Designing a minibinder against a Nocardia rRNA methyltransferase

The target was an rRNA adenine N-6-methyltransferase family protein from Nocardia.

Target sequence: MLTQREFARKHSGDYGRWSKLTVTHWPWVSMTLGEVVTRSSFHPVPRVDAAVLRLCRRARPLLPDAAEADYRRLVELGFSGLGGSVAASLRREFAAGAVRRACTAAGIADGVPVGHVPPDAWTSLYRMLL

Starting binder sequence: MSDEEIARKKEELLELIAEARKYDISSPEYLDYMEQILDVFLILLRASDDGDFNFENYHQYNFSHLR

Structure prediction before any mutation:
């Protein structure tokens, strides 16, 4: 998928930040940054560079397909911002002790911005809470 | 997904692409449509059993032709 470079970086976790969309699909689709194509390679020259966003269906999904609905709700809850942190958002539906243990096991520090939580941490949260 | 649900999602993808083309590629509106397009495409990619599901068949976001 040839896109704006910023869009490809946002949805591939290029600098340790992951969008909700990327985290939501990550157990089933690999999303990686491919080749950057500088804007000077086009005519007329666009305002932005382009890049390839590589989308590959995983041969071995990280979670079973049956988990998708619950996993998606977990991710939506964590990204909601309702509690002011990932842990606080999750405590709206899960016991505080369970959330604390799951976040510790997933390496999720207090106060970390939700977009800095890597996708593997979300699969860990799913496995411990659901 | 049923074949009917897949067909509806393909129609949704085409409609989103048509709307996105109304905006400049660097605009906030275009980027908002690109997010929706990516989500629908990922749903279709996961639902497809064949390996030849290709985004280029549904969208031409190419900047002016790469040589």
């Amino acid at each position: 998928m040839l896109t704006q470079r910023e869009f490809a970086r946002k949805h591939s976790g290029d600098y340790g930040r992951w969008s909700k969309l990327t985290v939501t699909h990550w157990p089933w689709v690999s999303m990686t940054l491919g080749e950057v194509v500088t804007r000077s390679s086009f005519h007329p020259v666009p305002r932005v560079d382009a890049a390839v966003l590589r989308l590959c269906r995983r041969a071995r999904p990280l979670l079973p397909d049956a988990a998708e609905a619950d996993y998606r709700r977990l991710v939506e809850l964590g990204f909601s911002g309702l509690g002011g942190s990932v842990a606080a958002s999750l405590r709206r539906e899960f016991a505080a002790g369970a959330v604390r243990r799951a976040c510790t096991a997933a390496g999720i520090a207090d106060g970390v911005p939700v977009g800095h939580v890597p996708p593997d941490a979300w699969t860990s949260l799913y496995r411990m809470l659901l | 997904m049923s074949d009917e649900e897949i067909a509806r999602k393909k129609e949704e993808l085409l409609e989103l692409i048509a709307e996105a083309r109304k905006y400049d590629i660097s605009s906030p509106e275009y980027l908002d449509y690109m997010e929706q397009i990516l989500d629908v495409f990922l749903i279709l990619l996961r639902a497809s059993d064949d390996g030849d599901f290709n985004f280029e068949n549904y969208h031409q976001y190419n900047f002016s032709h790469l040589r």

All complexes described here were modeled, and the effects on binding were predicted from those models rather than measured.

The first design carried M34Q, in the binder's second helix, and was predicted to bind about as well as the starting sequence. Glutamine lay against target F7 just as methionine had, suggesting that this contact could accept a polar side chain of similar length. The starting sequence remained the parent, the best design so far and the basis for the next.

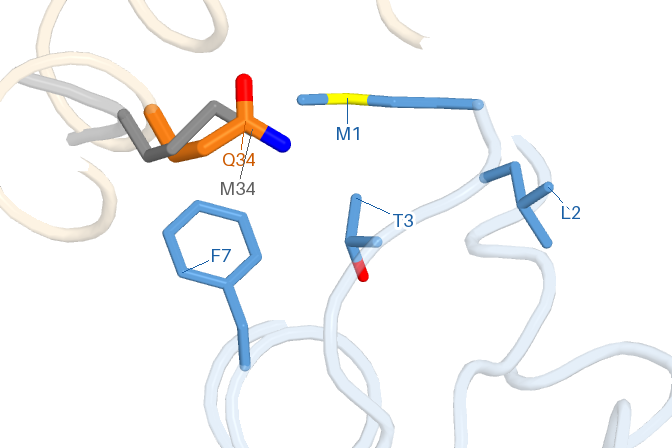
M34Q beside target M1, L2, T3 and F7, with the old side chain in gray, the new one in orange and target residues in blue. In every panel, a dashed line is a polar contact in that particular model; some don't hold up in repeat predictions, and the text doesn't count them.

R46W in helix 2, combined with D50T in the following loop, was predicted to impair binding. R46 had rested on target W28 and V29 and formed a salt bridge with target E68, whereas D50 had no consistent partner. The mutant could not be placed reliably on the target, so the cause remained uncertain.

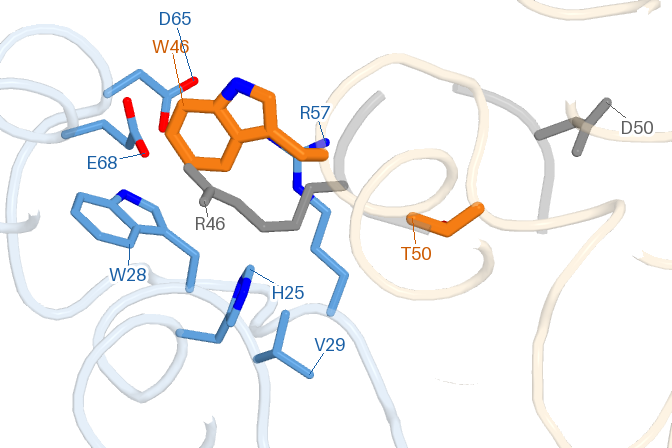
R46W and D50T, with target W28, V29, R57 and E68.

The helix 2 pair L38F and L42W was also predicted to be deleterious. L38 had nestled among target M1, F7, H11, L21, L53 and L55, and L42 against target H25, V29, M31 and L55. No dependable binding mode emerged. The aromatic rings may have been too bulky for this largely hydrophobic surface.

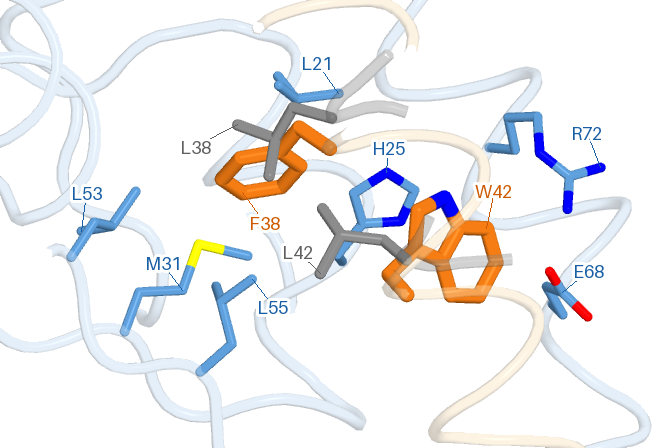
L38F and L42W, with target L21, H25, M31, L53 and L55.

The charge reversal R46E was predicted to be neutral and was not kept. Glutamate preserved the contacts with target W28 and V29 and hydrogen-bonded to target H25. Arginine had paired with target E68 while lying near the like-charged target R72; glutamate paired with R72 while lying near E68. Either charge thus appeared to meet both attraction and repulsion.

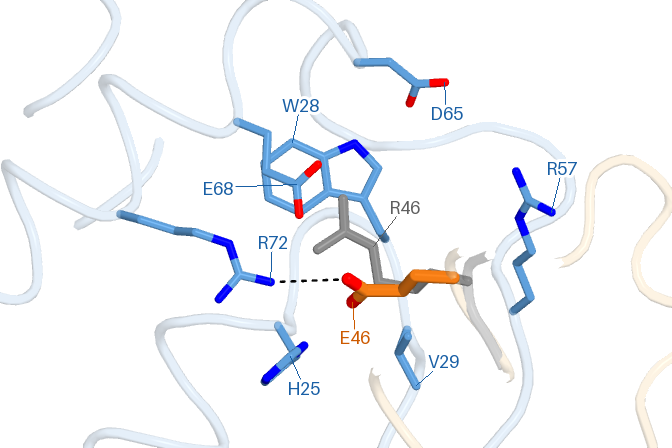
R46E among target H25, W28, V29, E68 and R72.

Introducing L38N and L42T was predicted to impair binding. The leucines had covered hydrophobic target residues including L21, M31, L53 and L55, and their smaller, polar replacements yielded no well-defined complex. Lost nonpolar packing was a plausible cause, although the two mutations were not separated.

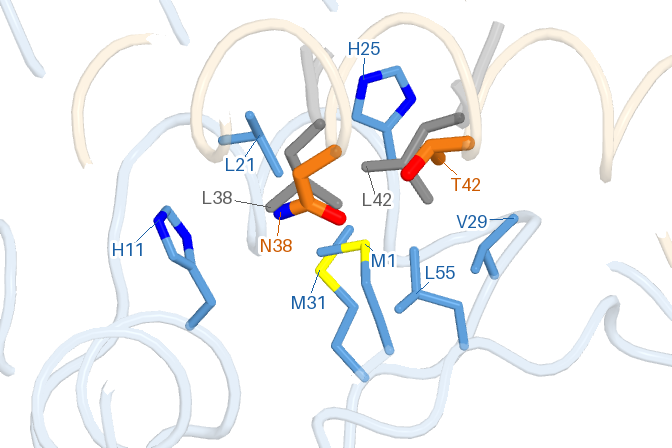
L38N and L42T, with target H11, L21, H25, M31 and L55.

A design combining E35D in helix 2 with the loop mutations D49T and F55Y left predicted binding essentially unchanged, and the parent stayed. The shorter D35 retained the salt bridge to target K10 and the hydrogen bond to target H11, but no longer reached target F7. Like their predecessors, T49 grazed target R57 and Y55 lay against target M1.

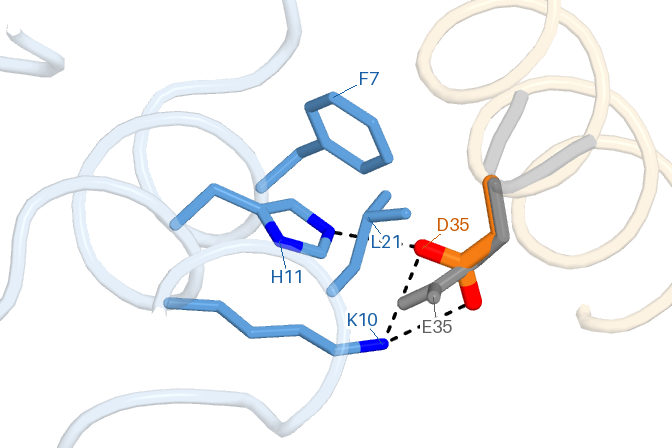
E35D beside target F7, K10, H11 and L21.

The loop mutations S26Q and H65N were together predicted to improve binding. S26 had only brushed target Q4 and R47, but the longer glutamine hydrogen-bonded to R47 and leaned on target V48. H65 had lacked a stable contact, whereas N65 settled against target H43 and hydrogen-bonded to its backbone. Binder D24 also gained a salt bridge to target R47, although binder E35 traded its hydrogen bond to target H11 for packing. Better anchoring of the loops probably explained the gain, and this design became the parent.

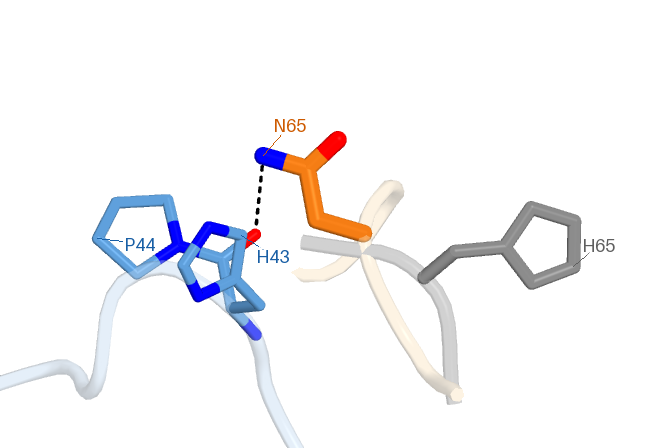
H65N next to target H43 and P44.

On this background, the loop mutation S64F was predicted to be neutral. Serine had made no lasting contact, while phenylalanine reached target L2, T3, Q4, F42, P46 and A50. The neighboring binder residue F63, however, lost target L2 and T3, so the new ring may partly have replaced existing packing. The mutation was dropped.

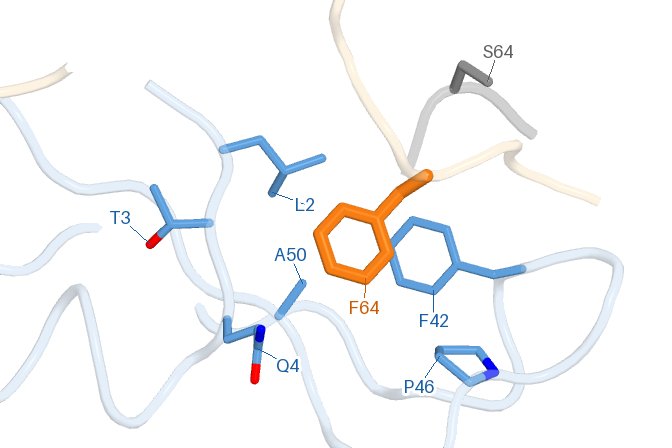
S64F among target L2, T3, Q4, F42, P46 and A50.

The single mutation L42A was predicted to be beneficial. Alanine kept only the contact with target H25, giving up target V29, M31 and L55. Meanwhile, binder L38 gained target M31, binder H59 reached target M1 and L2, and binder R46 was no longer close to target R72. A smaller residue may have let the helix seat more favorably, which also suggested that lost bulk at position 42 had not been the problem in the L38N and L42T design. L42A was carried forward.

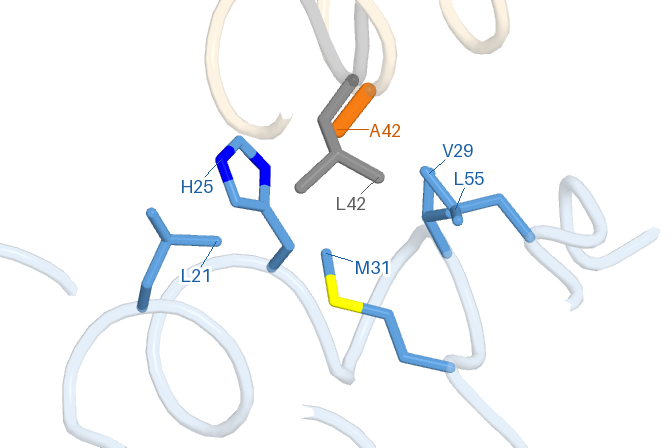
L42A facing target L21, H25, V29, M31 and L55.

L45I in helix 2, with the loop mutations D49N and F63N, had little predicted effect and was not adopted. Isoleucine kept target L55 and exchanged target C56 for R57. N49 lost the backbone hydrogen bond to target R57, and N63 gave up the ring's packing on target T3, F42 and A50. New contacts, including binder Q60 with target T3 and binder Y61 with target A50, may have compensated.

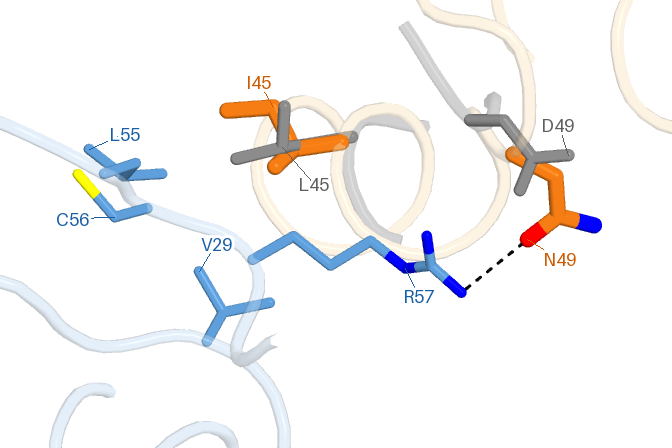
L45I and D49N near target V29, L55, C56 and R57.

The combination of F41W and L45T in helix 2 with D49P was predicted to improve binding. Tryptophan covered target M1 and L55, as phenylalanine had. Threonine, though smaller than leucine, added target V29 and R57 to the existing contacts with L55 and C56. Proline preserved the backbone hydrogen bond to target R57 and may have stiffened the loop, where binder G51 now bonded to the R57 main chain. No single mutation could be credited, and all three passed into the new parent.

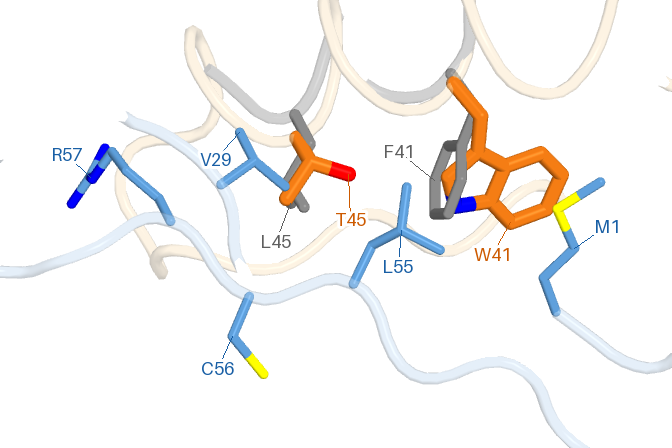
L45T and F41W, with target M1, V29, L55, C56 and R57.

Pairing R8A, in helix 1, with S64F was predicted to be neutral. Neither arginine nor alanine at position 8 engaged the target, and F64 met only target P46. That added contact apparently counted for little, and the parent was retained.

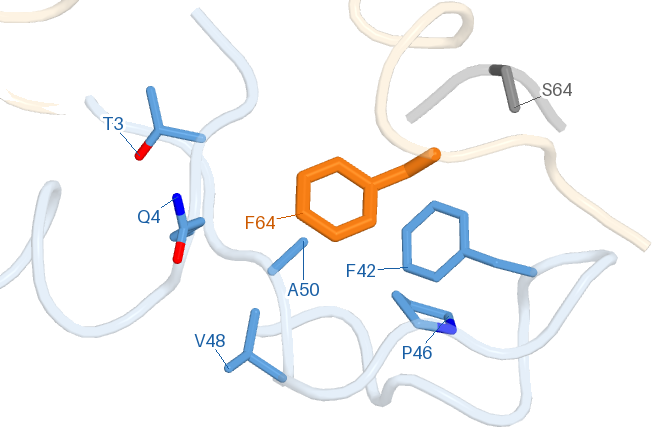
S64F near target Q4, F42, P46 and A50, with the parent superimposed on the new pose.

S64F alone likewise made no appreciable difference to predicted binding and was set aside. This time the ring contacted target T3, Q4, F42, P46 and A50, where serine had held nothing, while binder Y58 lost target M1. Broader contact at one position did not by itself make a better design.

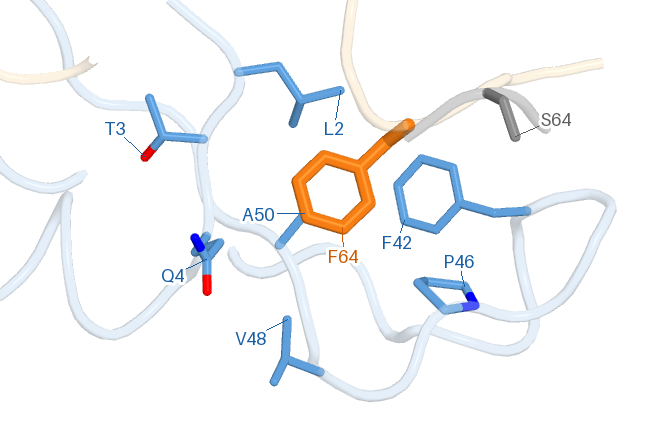
S64F with target L2, T3, Q4, F42, P46 and A50, the parent overlaid on the new pose.

A design carrying L38H, Y58F in helix 3, and F63V was predicted to impair binding severely. Histidine kept only target F7 and L53 from the broad patch that leucine had occupied. F58 lost the tyrosine's packing on target M1 and L2 and its hydrogen bond to the L2 backbone. V63 barely reached target L2, whereas F63 had spanned target Q4, F42, P46, V48 and A50. A polar ring probably suited the hydrophobic patch poorly, but any of these losses could have contributed.

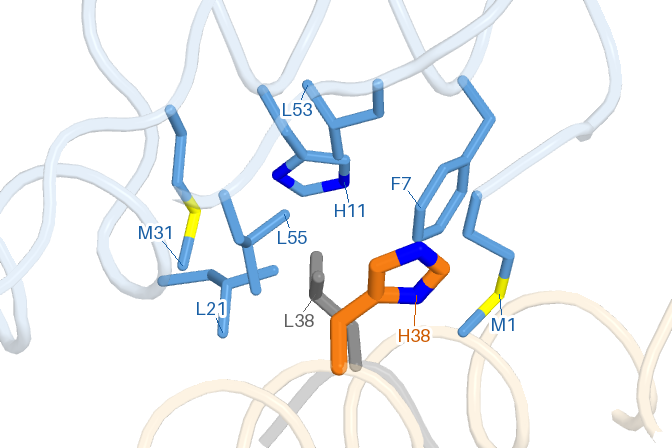
L38H with target M1, F7, H11, L21, M31, L53 and L55.

Y30I in helix 2, together with the loop mutations P49I and L66G, was predicted to be deleterious. Position 30 lost a marginal contact with target Q4, I49 lay against target R57 without the backbone hydrogen bond, and glycine removed the leucine's packing on target F42. The binder also sat differently on the target, making individual effects hard to assign.

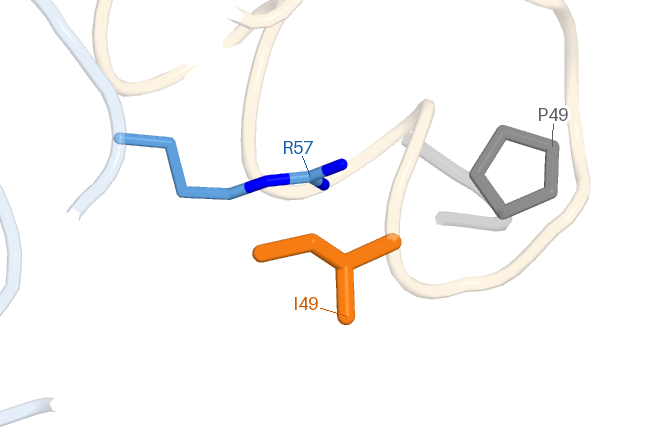
P49I beside target R57, with the parent superimposed on the new pose.

The loop pair I25P and N65G was predicted to be neutral and was not retained. Proline lost the packing against target Q4 but kept the backbone hydrogen bond to it. Glycine replaced packing on target H43 and P44 with a main-chain hydrogen bond to H43. Backbone interactions seemed sufficient at these positions.

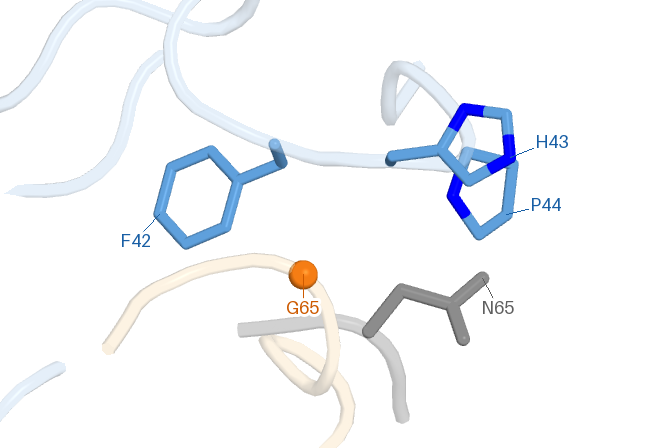
N65G beside target F42, H43 and P44.

The helix 2 mutations L38W, D39N and T45D were predicted to be strongly deleterious. In the parent, L38 had filled the hydrophobic patch, D39 had touched target L21 and hydrogen-bonded to target H25, and T45 had contacted target V29, L55, C56 and R57. The mutant had no reliable placement. Crowding by tryptophan and a charge against nonpolar residues were possible explanations, but neither was isolated.

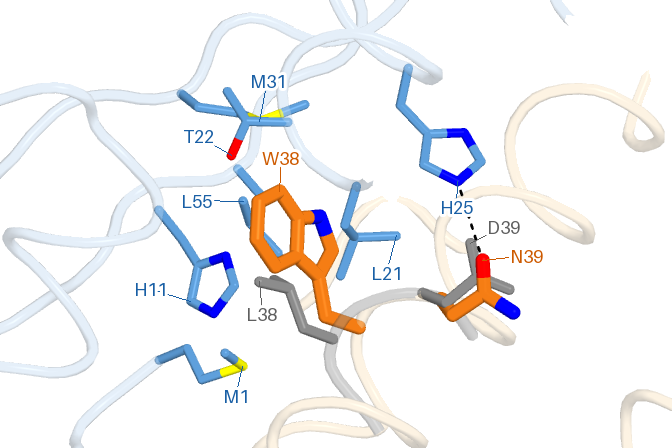
L38W and D39N, with target H11, L21, T22, H25, M31 and L55.

The best design overall carried S26Q, F41W, L42A, L45T, D49P and H65N. Its interface was modeled with confidence, and it was predicted to bind far better than the starting binder.

Final binder sequence: MSDEEIARKKEELLELIAEARKYDIQSPEYLDYMEQILDVWAILTRASPDGDFNFENYHQYNFSNLR

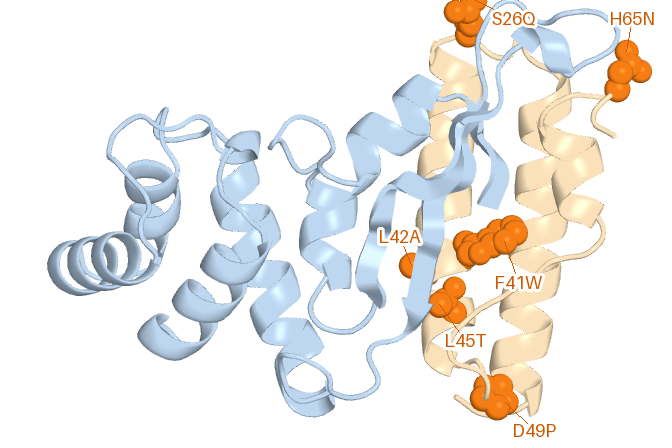
The final complex, with the target in pale blue, the binder in pale orange and side chains that differ from the start as orange spheres.

For this target, the predictions favored a helix presenting leucine at binder position 38 to the hydrophobic patch around target F7, L21, M31, L53 and L55. Every design that replaced this leucine fared worse, although each also carried other mutations. Nearby, alanine was preferred to leucine at position 42, and binder W41, T45 and P49 were favored as a set, with the loop backbone bonded to target R57. Acidic binder residues 35 and 39 met target K10 and H25, while position 46 accepted either charge.

Beyond that helix, the predictions favored binder Q26 and N65 as a pair, reaching target R47 and H43. Binder Y58, F63 and L66 supplied further packing, though one design lost F63 without a net penalty. Phenylalanine at position 64 offered no predicted gain. The changes to avoid, all inferred from combined mutations, were aromatic or polar residues at 38, tryptophan at 42 or 46, aspartate at 45, and stripping several outlying contacts without replacing them.